Client: The target is a cytidyltransferase-like domain-containing protein from the Patescibacteria group.

Target sequence: MKTVMVFGTFDGIHEGHRAMLKEARSLGDRLIVVVAQDHIIEHIKGELPRVNLLKRFEHLQRKDYVDEVVIGDSELGVWHIVRSRKPNLIAVGHDQQALHENLLDHYGELGCRPELVLLSHYEVSKERTYPRY

Starting binder: MPFEYLYEEIAEIIKELVKKAKNGDNREELKKELKIILKLIKSFIEENGEDSEYFKQLRAEVEAVEKKLDDEEKDQ

Consultant: All structures and outcomes here are computed from models of the interface, with none measured by experiment.

Client: What does I36F, in the binder's second helix, do?

Consultant: It ranks worse than the start. Neither version has a reliable placement on the target, so contacts cannot explain why the aromatic ring fares worse.

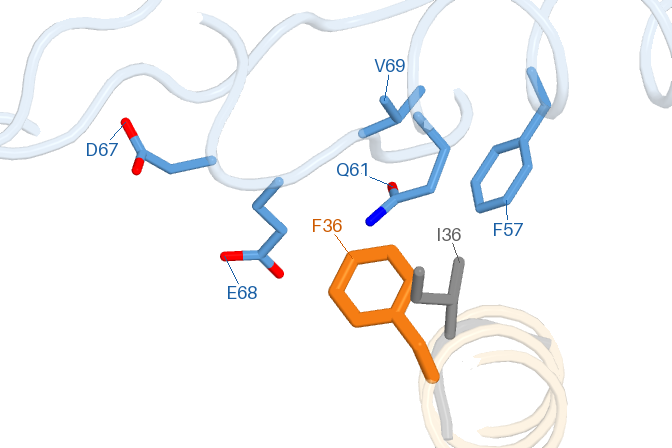
I36F near target F57 and Q61, with the old binder overlaid on the new pose, the old side chain gray, the new orange and target residues blue. In every panel, a dashed line is a polar contact in that particular model; the text follows the consensus of the predictions, so the two can differ.

Client: And F3I+E29F+E46L?

Consultant: This mutant also ranks worse. The first helix loses a ring and the second trades two acids for hydrophobic residues, but no dependable pose emerges.

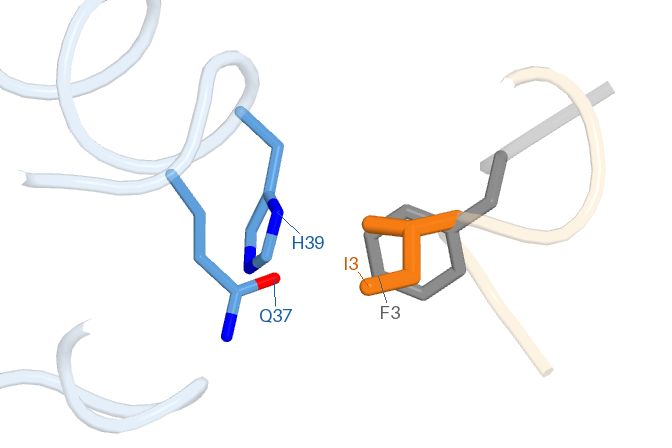
F3I beside target Q37 and H39.

Client: What about E9Y, in the first helix?

Consultant: It is predicted to be harmful. With tyrosine replacing the acid, the binder's position remains uncertain.

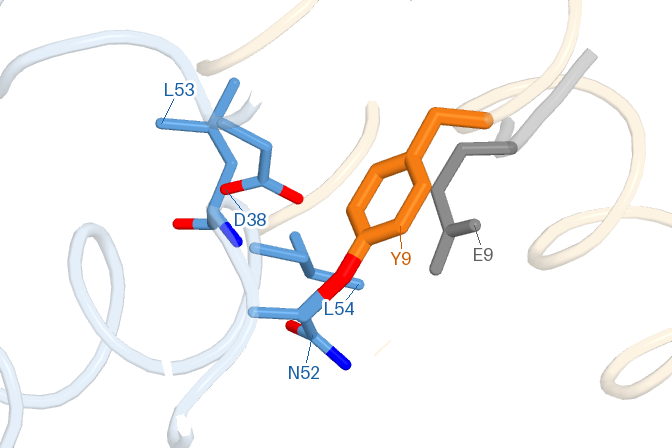
E9Y near target D38, L53 and L54, with the old binder overlaid on the new pose.

Client: How does L40Q+E46P+E47D fare?

Consultant: It ranks worse. Proline could disturb the second helix, where all three sit, but there is no trustworthy complex to interpret.

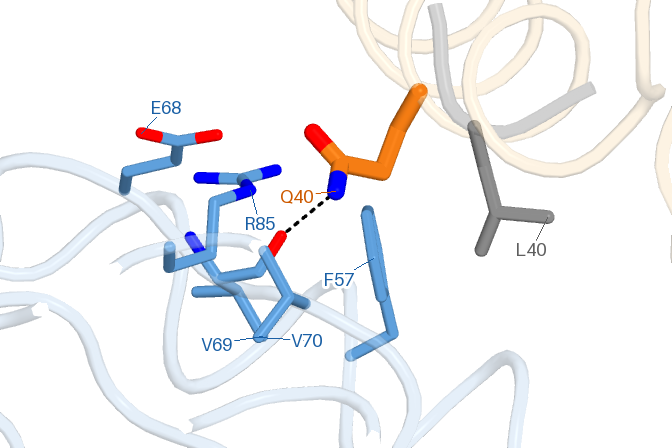
L40Q near target F57, V69 and V70, with the old binder overlaid on the new pose.

Client: And S43I, in that same helix?

Consultant: The expectation is a weaker binder. A branched hydrophobic side chain replaces a small polar one, and the docking stays unresolved.

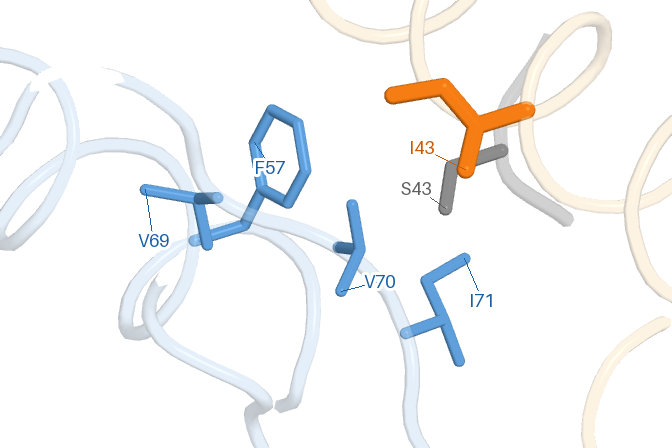
S43I beside target F57, V70 and I71.

Client: What comes of E9I+L40D+N48T?

Consultant: It ranks worse, so the start remains the running best. An acid leaves the first helix and another enters the second, still without a credible pose to explain the result.

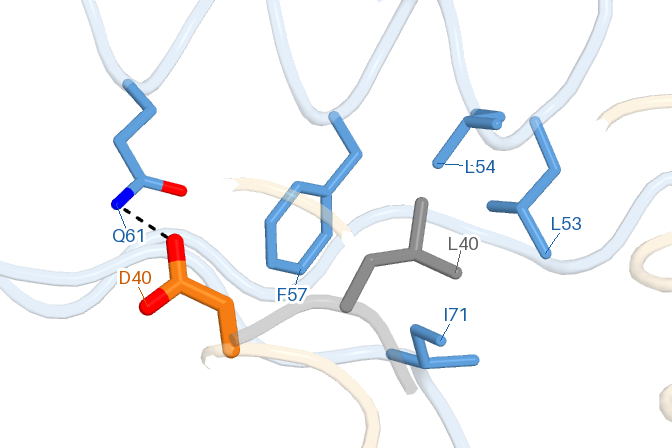
L40D among target L53, L54, F57 and I71.

Client: What about L6Y+E29Y+E33R?

Consultant: This ranks better and becomes the running best. The binder now has a defined pose. Its Y6, in the first helix, hydrogen-bonds to target Q37 and the D38 backbone, and rests against L53. In the second helix, R33 packs against target E58 and forms a salt bridge, though it lies near the like-charged R62. Binder Y29 only grazes that arginine. The original E33 would plausibly repel target E58, but no single substitution can take the credit.

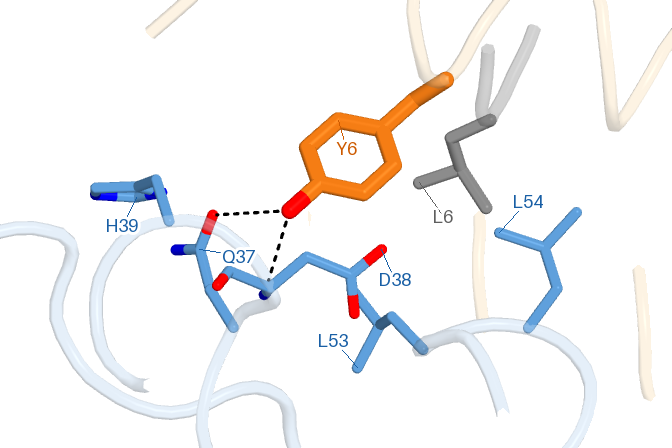
L6Y beside target Q37, D38 and L53.

Client: On that background, what does Y6V do?

Consultant: It is predicted to be harmless, ranking about the same, and Y6 stays. Valine loses both hydrogen bonds and merely brushes target L53. Binder I10 also loses contact with target L54, and binder N48 its bond to the target I71 backbone. The tyrosine's contacts therefore seem dispensable.

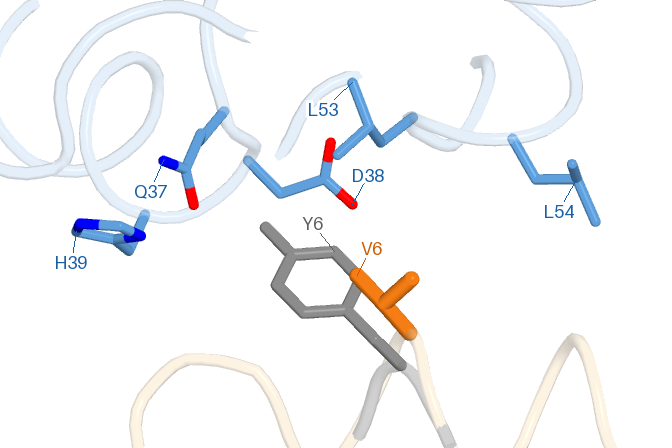
Y6V beside target Q37, D38 and L53.

Client: And L40Q alone?

Consultant: It ranks far worse. Binder L40 sits against target L54, F57 and I71, and with glutamine the pose becomes unreliable. A polar amide probably suits this hydrophobic patch poorly, since burying it sacrifices hydrogen bonds with water.

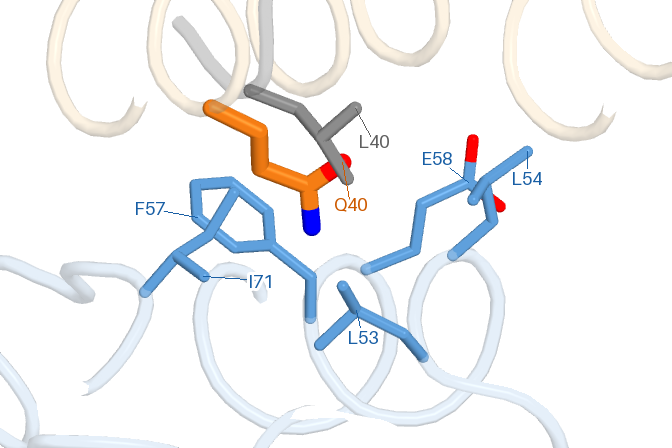
L40Q overlaid on the earlier pose, near target L54, F57 and I71.

Client: How about R33F+K39E+F44L?

Consultant: A much weaker binder is expected. Beforehand, binder R33 pairs with target E58, K39 lies along target F57 and Q61, and F44 covers target L53 and I71. Afterwards there is no convincing placement. Removing the salt bridge, reversing a charge or shrinking the hydrophobic side chain could each contribute.

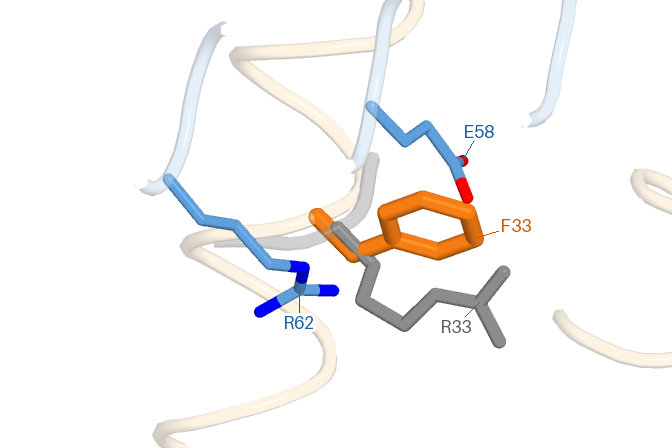
R33F overlaid on the earlier pose, near target E58 and R62.

Client: What happens with S43R?

Consultant: It is predicted to be very harmful. Binder S43 nestles against target I71 and hydrogen-bonds to its backbone, whereas the mutant has no settled pose. Arginine is probably too large for such a close approach.

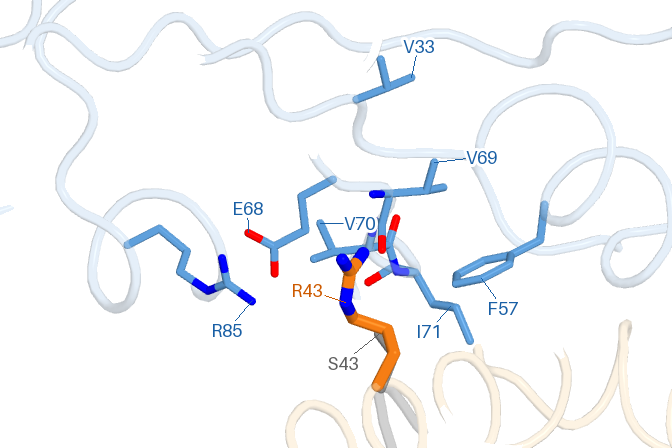
S43R overlaid on the earlier pose, near target F57, V69 and I71.

Client: And R33P?

Consultant: That ranks far worse. The defined pose is lost. Proline cannot form the salt bridge to target E58, and it lacks the backbone NH that supports a helix, so either charge or helix damage could be responsible.

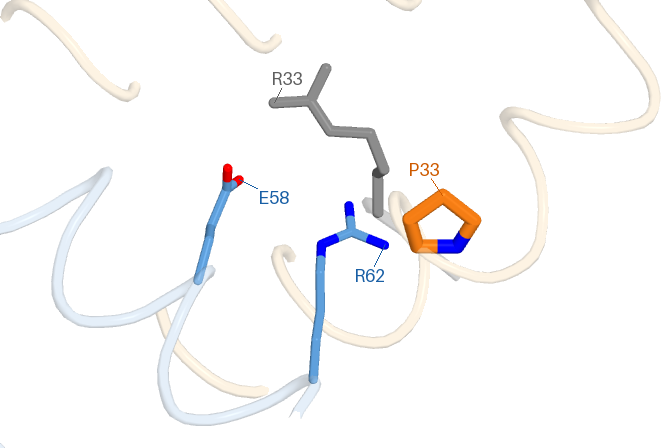
R33P overlaid on the earlier pose, near target E58 and R62.

Client: What does F44H do?

Consultant: It is expected to give a much weaker binder. F44 presses against target L53 and I71, while histidine leaves the docking uncertain. A ring alone is apparently insufficient, as these nonpolar neighbors likely favor the larger, more hydrophobic phenylalanine.

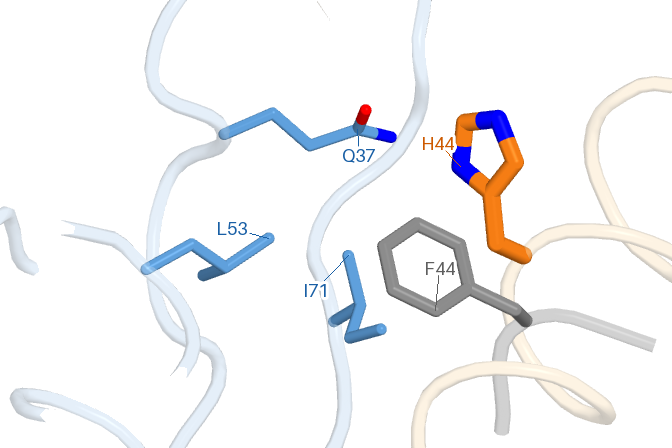
F44H beside target Q37, L53 and I71.

Client: What about S43K?

Consultant: This mutant ranks far worse. Serine's bond to the target I71 backbone goes, along with any dependable pose. As with arginine, a long, charged side chain seems not to fit.

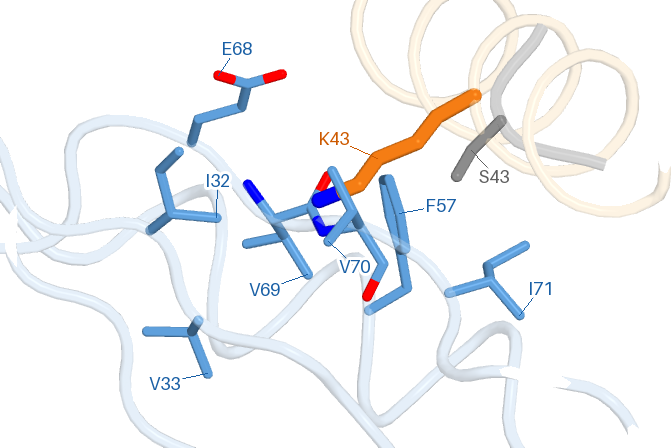
S43K overlaid on the earlier pose, near target F57, V70 and I71.

Client: And L40F?

Consultant: It ranks far better and is carried forward. Binder F40 keeps leucine's contacts with target L54, F57 and I71 and also reaches L53. The broader ring probably fills the hydrophobic patch more completely, which fits glutamine's poor showing here.

Binder E47 rearranges too. It exchanges a backbone hydrogen bond to target H80 for a side-chain one, loses its packing against I81 and salt bridge with R85, and approaches the like-charged D73. Those changes look mostly unfavorable, making the ring's packing the likelier explanation.

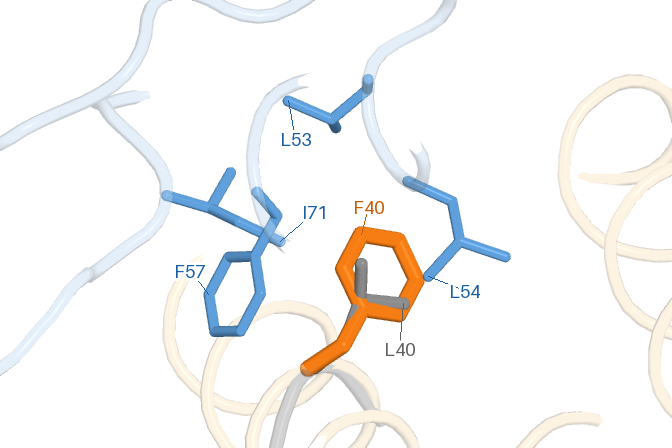
L40F among target L53, L54, F57 and I71.

Client: How does M1F, at the binder's N-terminus, fare?

Consultant: It is predicted to be helpful and joins the running best. M1 touches target H39, yet F1 makes no lasting target contact. Meanwhile binder Y6 leaves target L53 to lie against H39 and E42, hydrogen-bonding to the latter, and binder I13 loses contact with target L54. The benefit may be indirect; the contacts do not clearly explain it.

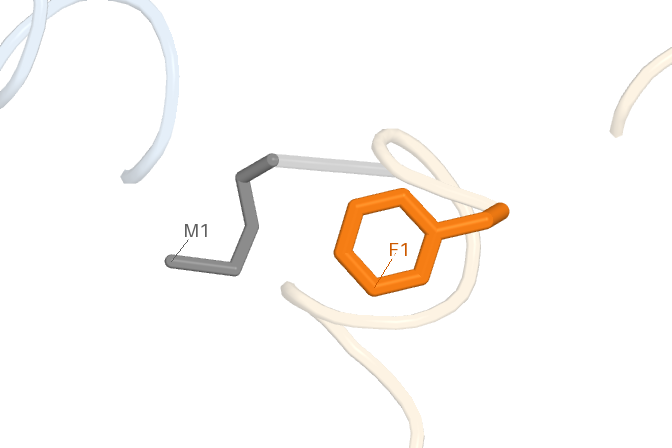
M1F with the old binder overlaid on the new pose and no target residue close enough to draw.

Client: What about S43Q+F44L+K67A?

Consultant: Together they rank far worse. The pose shifts. Binder Q43 touches target F57, V70 and I71 and bonds to the backbones of V69 and I71, while binder L44 keeps target I71 but loses L53. Position 67, in the binder's third helix, has no steady contact either way. Binder Y6 returns from target H39 and E42 to L53, and binder E9 gains contact with target L54 and a salt bridge to K55.

New contacts evidently do not guarantee a better design. The larger residue at 43 may displace the helix, or the lost ring at 44 may cost more than is gained.

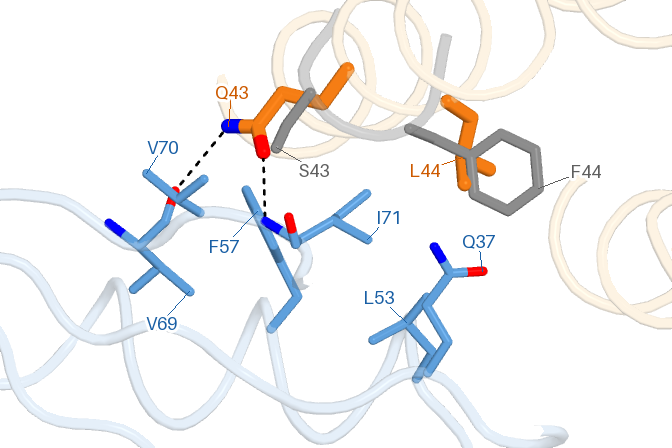
S43Q+F44L beside target L53, F57, V69, V70 and I71.

Client: And R33H+F40L+S43R?

Consultant: The combination is predicted to be very harmful. No reliable pose remains. It removes the arginine paired with target E58, gives up the ring spanning target L53, L54, F57 and I71, and replaces the serine bonded to I71. Earlier mutants argue against both F40L and S43R, but the shares cannot be separated here.

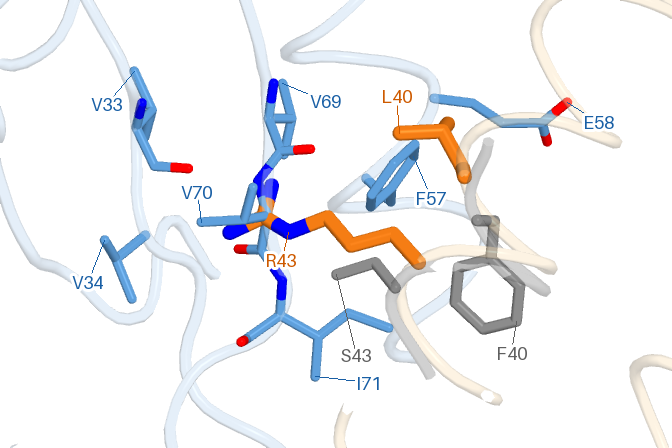
F40L+S43R overlaid on the earlier pose, near target F57, V69 and I71.

Client: Which design is best overall?

Consultant: The one carrying M1F+L6Y+E29Y+E33R+L40F. It ranks far better than the start and has a confidently predicted interface.

Its sequence: FPFEYYYEEIAEIIKELVKKAKNGDNREYLKKRLKIILKFIKSFIEENGEDSEYFKQLRAEVEAVEKKLDDEEKDQ

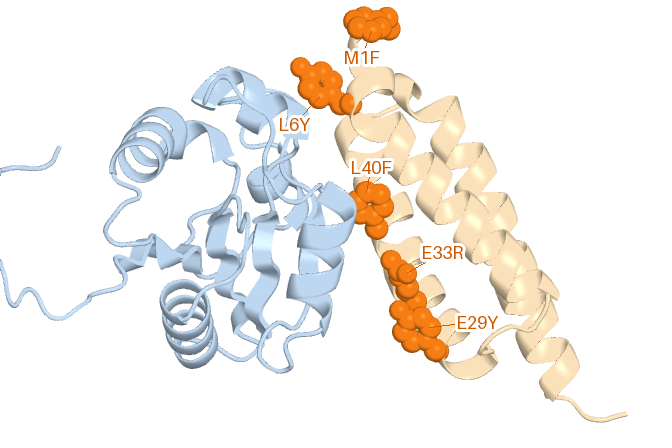
The final complex, with the target pale blue, the binder pale orange and side chains that differ from the start as orange spheres.

Client: So what does this target want from a binder?

Consultant: The predictions favor a helix covering the hydrophobic patch of target L53, L54, F57 and I71. Phenylalanine does best among the residues tried at binder positions 40 and 44, with a small serine at 43 bonding to the target I71 backbone. Arginine at binder position 33 complements target E58, although its benefit is never cleanly isolated.

Binder I36 and K39 extend the packing over target F57, while binder E47 and N48 hydrogen-bond to target H80 and Q37, respectively. From the binder's first helix, I10 meets target L53 and L54, and Y6 and Y7 lie against target D38 and H39. Position 6 tolerates valine where tried, but Y7 and I10 are untested. Phenylalanine is favored at binder position 1 for unclear reasons.

The predictions argue against polar residues at binder positions 40 and 44, bulky or long charged side chains at 43, and proline in the second helix.